# A minibinder against a Caudoviricetes coil containing protein

The target was a coil containing protein from unclassified Caudoviricetes.

Target sequence: MKVEELLKQKASIESKIGSIDRAIHQLEAHSPVTVTVEVYANGGSNRSELSVEDVITAQNSRKTKLEEALEPINKKLDAIELMLNS

Starting binder sequence: SFADRLRRALRNGDLDLAKQIARDFAREQTKKKPGLTVYIFIFEIDDGGTTIILIIIIIVDPEENTITMEIFSNDPEIESFDFDPEEMLAIVQ

Backbone model:
């Protein structure tokens, strides 16, 4: 367990969270937003409309998972900090 | 490549052509390999009379067990956004 590796993992996760926050901010700041999905399979296609709220919910779910991944990393870094300061 | 043609259409402001290029690509891919499913997410954002478009293409190949994603926008900041293809697919079902 290297401190350098933990710091790299933390920075990577925080960068992804920042990107998600920017995406959510753009979707919330602009109105109206129209979201459609088209599905192509077996020689056919169909189209349906999605709510922006569902897209934002999916992005928030991903953010939550990333925030949960930070918790053990921060605990390890805090433990290392205490050891070095004692 | 279709990606280059799609991006050129976006840069030229031809959003209908960009959508058509994406649709043509999806039809061609699923015809060439019948087990593929191609999802095209189209976000159209009205920013004070200007349309910002985001096109996300996700290809699911169950034979190869792969999911690939390409993102296109006429706004460079939005094109740099990080989406998770599995989270986007979860929205559909």
């Amino acid at each position: 367990m290297k401190v350098e590796e933990l710091l790299k993992q933390k920075a990577s996760i925080e960068s992804k969270i920042g990107s998600i926050d920017r995406a959510i901010h753009q979707l919330e700041a602009h109105s109206p937003v129209t979201v459609t999905v088209e599905v192509y399979a077996n020689g056919g296609s169909n189209r349906s409309e999605l709510s922006v709220e569902d897209v934002i919910t999916a992005q928030n779910s991903r953010k939550t998972k990333l925030e949960e991944a930070l918790e053990p990393i921060n605990k390890k870094l805090d433990a290392i900090e205490l050891m070095l300061n004692s | 490549s279709f990606a280059d043609r799609l991006r050129r259409a976006l840069r030229n402001g031809d959003l209908d052509l960009a959508k058509q290029i994406a649709r043509d690509f999806a039809r061609e891919q699923t015809k060439k390999k019948p087990g593929l499913t191609v999802y095209i997410f189209i976000f159209e954002i009205d920013d004070g009379g200007t349309t910002i478009i985001l096109i996300i293409i996700i290809i699911v190949d169950p034979e190869e067990n792969t999911i690939t994603m390409e993102i296109f926008s006429n706004d460079p900041e939005i094109e740099s956004f990080d989406f998770d293809p599995e989270e986007m697919l979860a929205i559909v079902q």

All structures here were predicted, and each verdict on binding was computed from them rather than measured.

## The paired strand and the contact loop

The first variant made two mutations in the binder, I40P and D84E, and was disfavored by the calculation relative to the starting design. Ile40, in the binder's first strand, had formed a backbone hydrogen bond with target Glu38 and rested against target Tyr40. Proline kept both contacts, but it lacks an amide hydrogen and generally fits strands poorly, which may explain the result. In the loop before binder helix 4, Glu84 stayed against target Arg62 and added a salt bridge to it. The effects of the two mutations could not be separated.

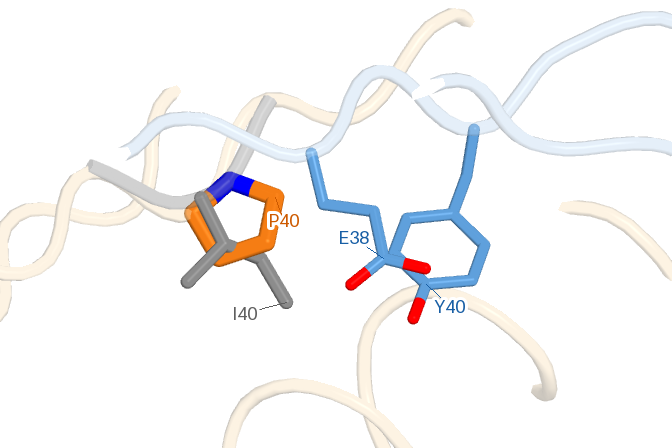
I40P beside target Glu38 and Tyr40, with the old side chain in gray, the new one in orange and target residues in blue. These views use one predicted model apiece and draw its polar contacts as dashes; the discussion ignores those that don't recur across predictions.

With I42Y, the calculation showed no clear preference. The binder's strand kept its backbone bond to target Thr36, while the larger tyrosine lay against target Thr36 and Glu38 and hydrogen-bonded to the latter. Elsewhere, binder Asp82 lost a hydrogen bond to target Ser19. The added contacts brought no net gain, and the starting design remained the current lead.

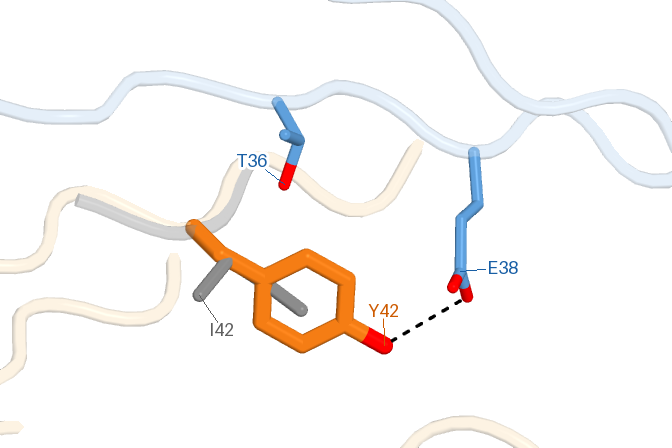
I42Y with target Thr36 and Glu38.

The pair R23M and F83D was disfavored. In binder helix 2, Met23 still touched target Glu38 and Tyr40 but could not replace arginine's salt bridge to Glu38. In the loop, Phe83 had leaned on target Gln59, whereas Asp83 found no stable partner, and its binder neighbors Asp82 and Asp84 also lost contacts. Removing the aromatic ring may have unsettled the loop, although a cost from methionine could not be excluded.

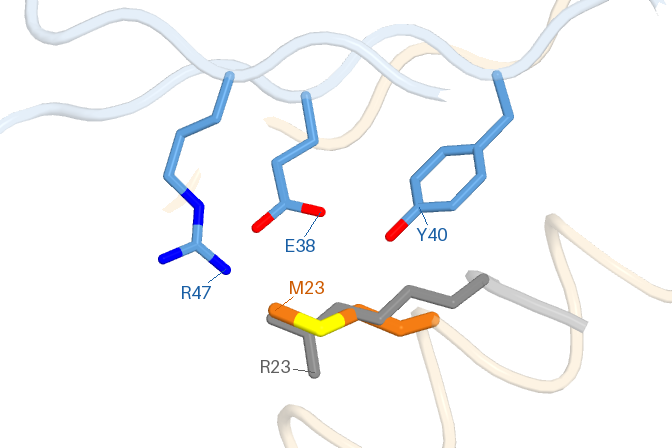
R23M with target Glu38, Tyr40 and Arg47.

R27L together with F41N was strongly disfavored by the calculation. Binder Arg27 had lain against target Tyr40, and binder Phe41 had covered target Val37 and Leu50. The variant could not be placed reliably on the target, so its new contacts were unknown. Setting a small polar amide against a hydrophobic patch was a plausible cause, but neither mutation was tried alone.

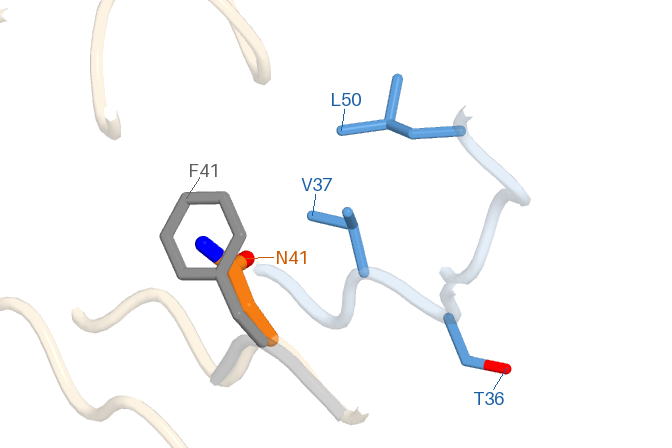
F41N with target Thr36, Val37 and Leu50.

A variant carrying I42V and F81M came out about level with the current lead. Valine, a good strand former like isoleucine, preserved the backbone bond to target Thr36. In the binder's loop, Phe81 had spanned Arg22, Ala23 and Gln26 on a target helix, while methionine reached only Ala23. That smaller footprint appeared tolerable in this pairing.

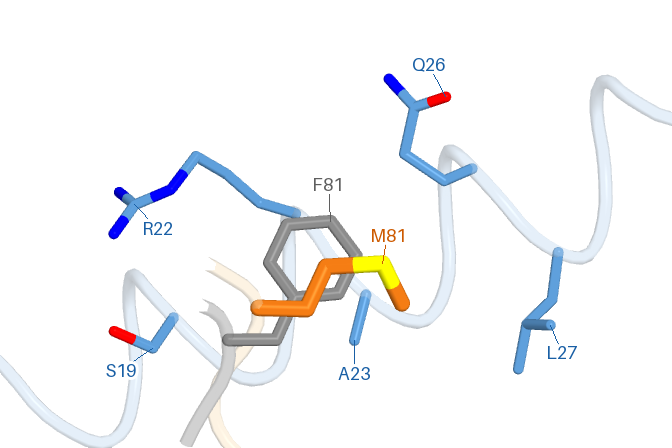
F81M with target Ser19, Arg22, Ala23, Gln26 and Leu27.

The calculation neither favored nor disfavored I40V with S80Y. Binder Val40 retained both the backbone bond to target Glu38 and the contact with target Tyr40, suggesting that a smaller branched side chain sufficed. Ser80, in binder helix 3, had only grazed target Ser19, and tyrosine made no lasting contact despite its size.

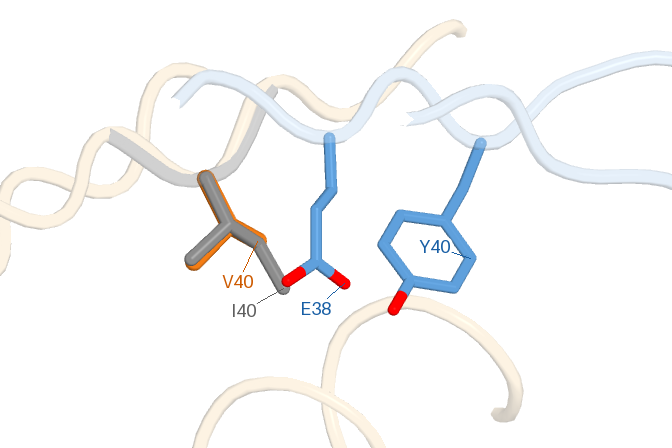
I40V with target Glu38 and Tyr40.

V38L left the outcome essentially unchanged. This binder strand position met target Tyr40 through a backbone hydrogen bond, which leucine supplied just as valine had. The salt bridge between binder Asp82 and target Arg62 disappeared without evident cost.

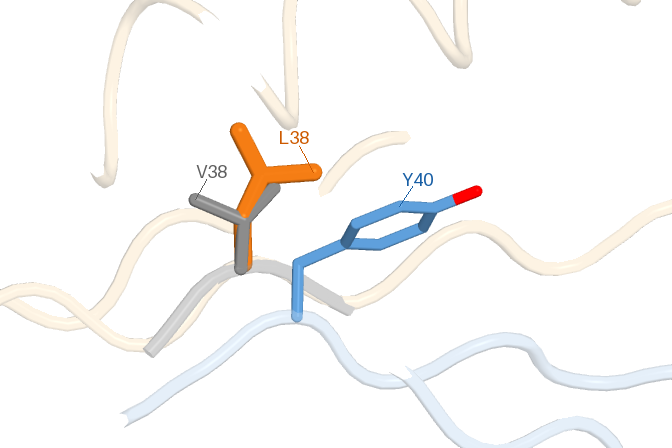
V38L with target Tyr40.

Combining D46Q and D82N was also neutral in the calculation. Binder Gln46 kept the backbone bond to target Pro32 but no longer nestled against it. Binder Asn82 kept a hydrogen bond to target Ser19 while losing both the hydrogen bond and the salt bridge to target Arg62. Neither negative charge seemed essential, though a new contact between binder Phe43 and target Val33 may have offset a loss.

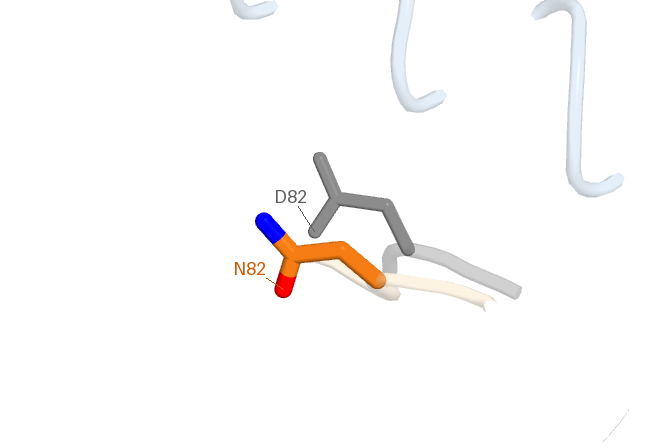
D82N, with the old binder laid onto the new pose and no target residue near enough to be drawn.

## Helix 2 and the far end of the strand

R23Q and E44S together were neither favored nor disfavored. Binder Gln23 stayed against target Glu38 and Tyr40, with a hydrogen bond to Glu38 in place of the salt bridge. It also removed a positive charge from beside target Arg47, so lost attraction and relieved repulsion may have balanced. Binder Ser44 maintained the backbone bond to target Thr34.

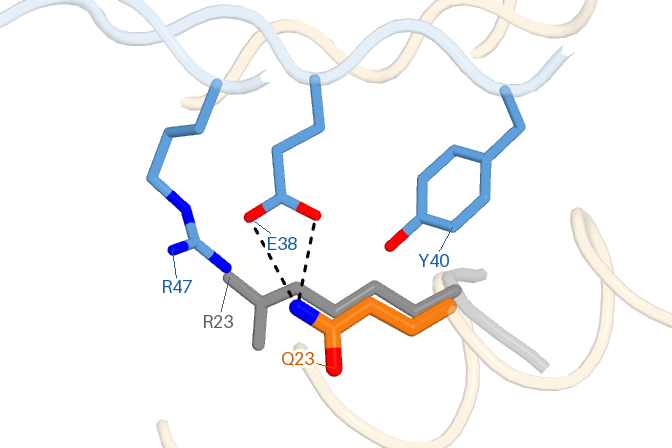
R23Q with target Glu38, Tyr40 and Arg47.

On its own, E44S made no appreciable difference. The backbone pairing with target Thr34 persisted, as expected for a bond that does not use the side chain. Binder Asp82 again lost its salt bridge to target Arg62 with no apparent penalty.

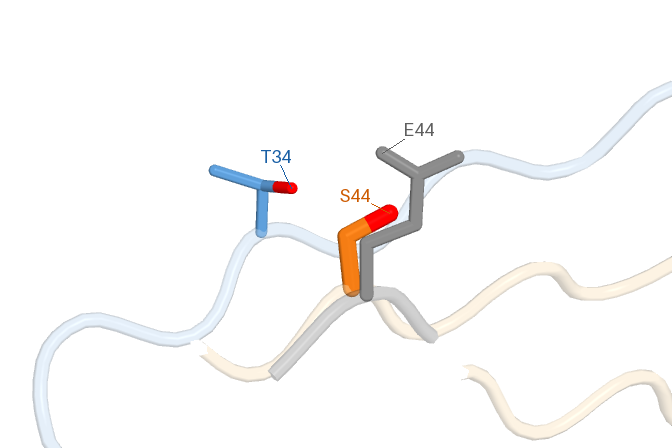
E44S with target Thr34.

The calculation was indifferent to R23T with E77N. The short Thr23 of the binder still reached target Tyr40 but no longer met Glu38, further evidence that this salt bridge was dispensable. Glu77, in binder helix 3, had only brushed target Arg22 and Gln26, and asparagine had no consistent partner. The starting design was still the current lead.

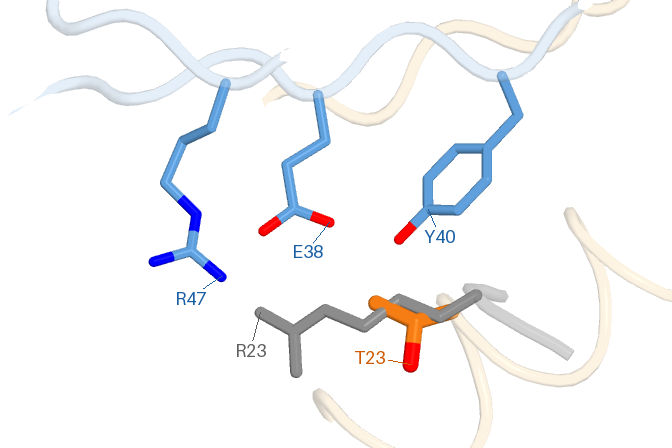
R23T with target Glu38, Tyr40 and Arg47.

The charge reversal D47K was favored by the calculation and was carried forward. At the end of the binder's strand, both aspartate and lysine lay against target His30, and farther back binder Tyr39 gained a contact with target Val37. Lysine's longer aliphatic chain or its positive charge may have suited the site better, but the contacts did not establish why.

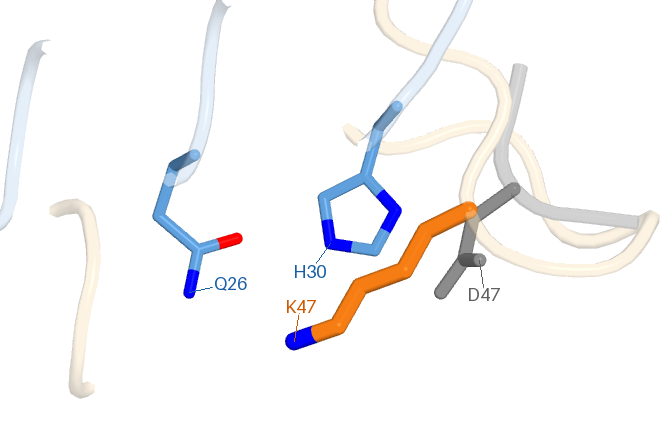
D47K with target Gln26 and His30.

## The strand, the loops and helix 4

I42Y returned alongside E87A, and the calculation favored the pair, so both joined D47K in the current lead. Binder Tyr42 again lay across target Thr36 and Glu38 and hydrogen-bonded to Glu38. In binder helix 4, Glu87 had formed a salt bridge with target Lys65. Alanine instead tucked against target Ile20 and Arg62, with a backbone hydrogen bond to target Gln59.

The strand's contacts shifted too: binder Phe43 and Ile45 met target Pro32, and binder Glu44 gained a backbone bond to target Val33, while a few hydrophobic contacts were lost, including that of binder Phe41 with target Leu50. Since I42Y alone had been neutral, a closer fit allowed by the small alanine was a reasonable inference. That earlier variant lacked Lys47, however, so tyrosine may also have contributed here.

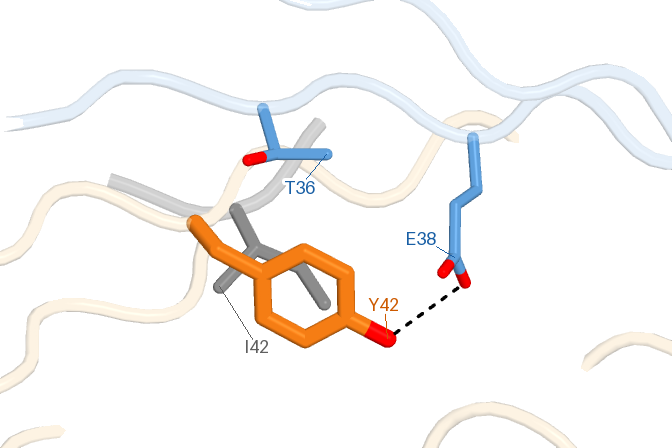
I42Y, made alongside E87A, with target Thr36 and Glu38.

P34F with E86D was disfavored against the current lead. Binder loop position 34 only skimmed target Asn42 with either side chain. In helix 4, binder Glu86 had formed salt bridges to both target Lys16 and Arg62, but the shorter aspartate held only Arg62. The strand's recently gained contacts with target Pro32 and the Val33 backbone also vanished. Reach may therefore have mattered as well as charge at position 86, though the pair left this unproven.

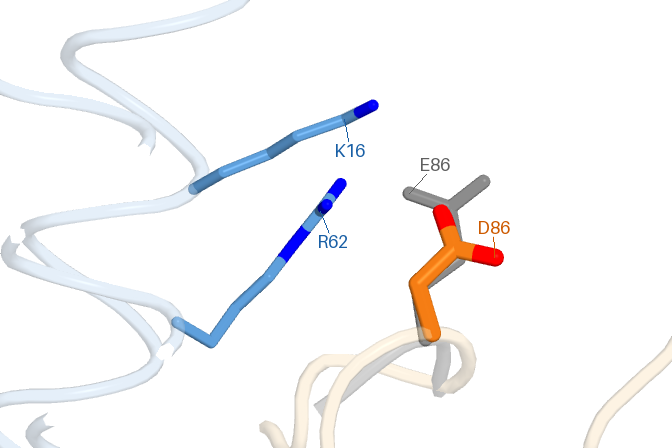
E86D with target Lys16 and Arg62.

L36Y with F81W was favored, and this variant became the current lead. Binder loop position 36 remained at the fringe of target Tyr40 and Ala41. Binder Phe81 had by now come to lie against target Gln26 and His30, and tryptophan kept those partners, while binder Ile78 lost its contact with His30. The broader indole ring may have covered this surface better, but the contacts did not show which mutation was responsible.

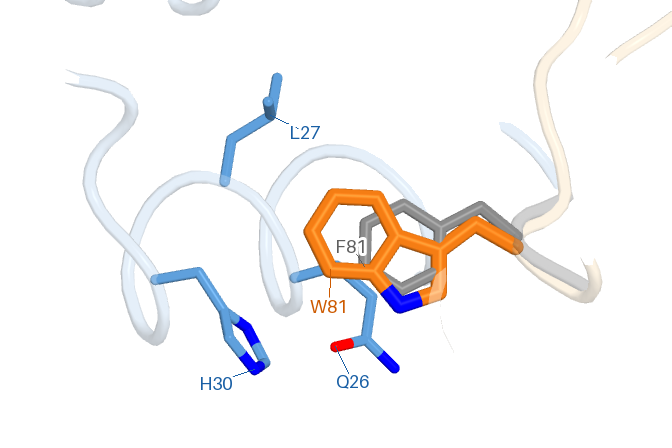
F81W with target Gln26, Leu27 and His30.

The calculation disfavored D84N. In the current lead, binder Asp84 sat against target Lys16 and Ile20, whereas asparagine kept only Ile20. Binder Glu86 also lost its salt bridges to target Lys16 and Arg62. Because asparagine is close to aspartate in size, the negative charge probably helped organize this cluster of charged side chains.

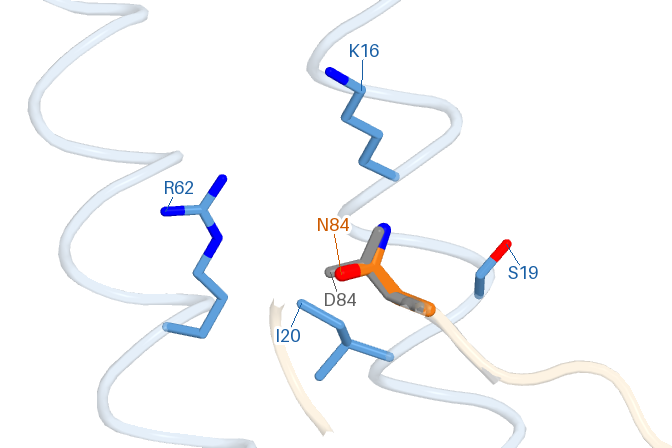
D84N with target Lys16, Ser19, Ile20 and Arg62.

E86F combined with I91L was disfavored by the calculation. Binder Phe86 still touched target Arg62 but could form neither of glutamate's salt bridges, and binder Asp84 left target Lys16 and paired with Arg62. Binder Leu91 kept isoleucine's contacts with target Leu50, Val55 and Ala58 and added Asp54. The missing charge at position 86 was thus the likelier cause, although it was not isolated.

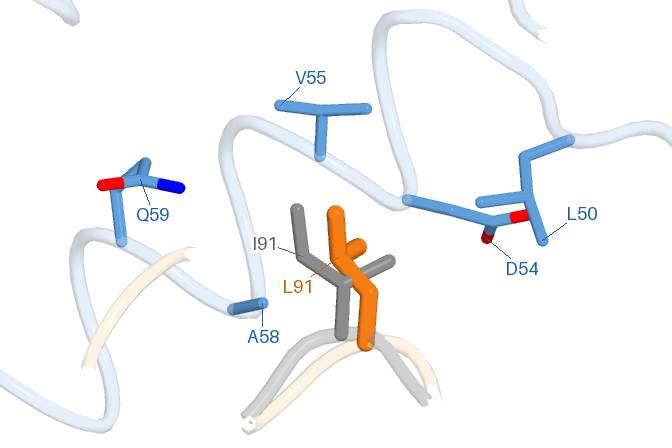
I91L with target Leu50, Asp54, Val55, Ala58 and Gln59.

## The interface as a whole

The best design carried L36Y, I42Y, D47K, F81W and E87A. The calculation strongly favored it over the starting design, and its interface was predicted with confidence.

Final binder sequence: SFADRLRRALRNGDLDLAKQIARDFAREQTKKKPGYTVYIFYFEIDKGGTTIILIIIIIVDPEENTITMEIFSNDPEIESWDFDPEAMLAIVQ

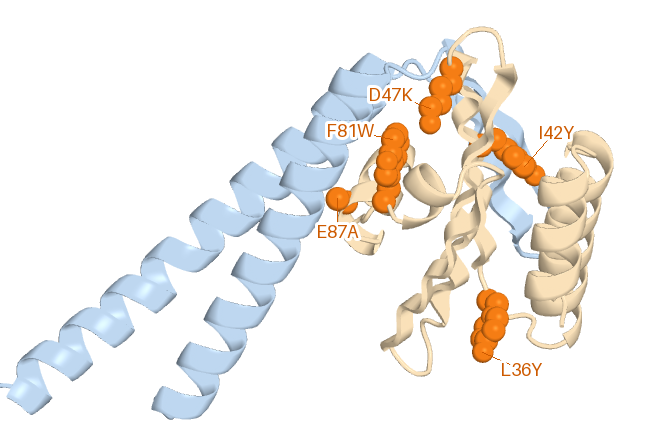
The whole final complex, with the target in pale blue, the binder in pale orange and the side chains that differ from the start as orange spheres.

The predictions favored a binder whose strand paired with the target's through backbone bonds at binder positions 38, 40, 42 and 44. These positions accepted several side chain changes, although the variant with proline at 40 was disfavored. Between them, binder Tyr39, Phe41 and Phe43 set aromatic rings against target Val39, Val37 and Val35, and the largest setback came in the variant that included a polar residue at 41. Binder helix 2 covered target Tyr40 and did not appear to need a salt bridge from position 23. At the strand's end, lysine was preferred to aspartate at binder position 47.

Against the target's helices, the favored design placed a large aromatic at binder position 81 beside target Gln26 and His30, a small residue at 87 beside target Ile20 and Arg62, and a branched hydrophobe at 91 against target Leu50, Val55 and Ala58. The support for Trp81 and Ala87 came from paired mutations, so their credit was shared with Tyr36 and Tyr42, respectively. Near target Lys16 and Arg62, the predictions favored keeping the binder's acidic Asp84 and Glu86, and avoiding a neutral amide at 84 or, less certainly, a shorter or uncharged side chain at 86.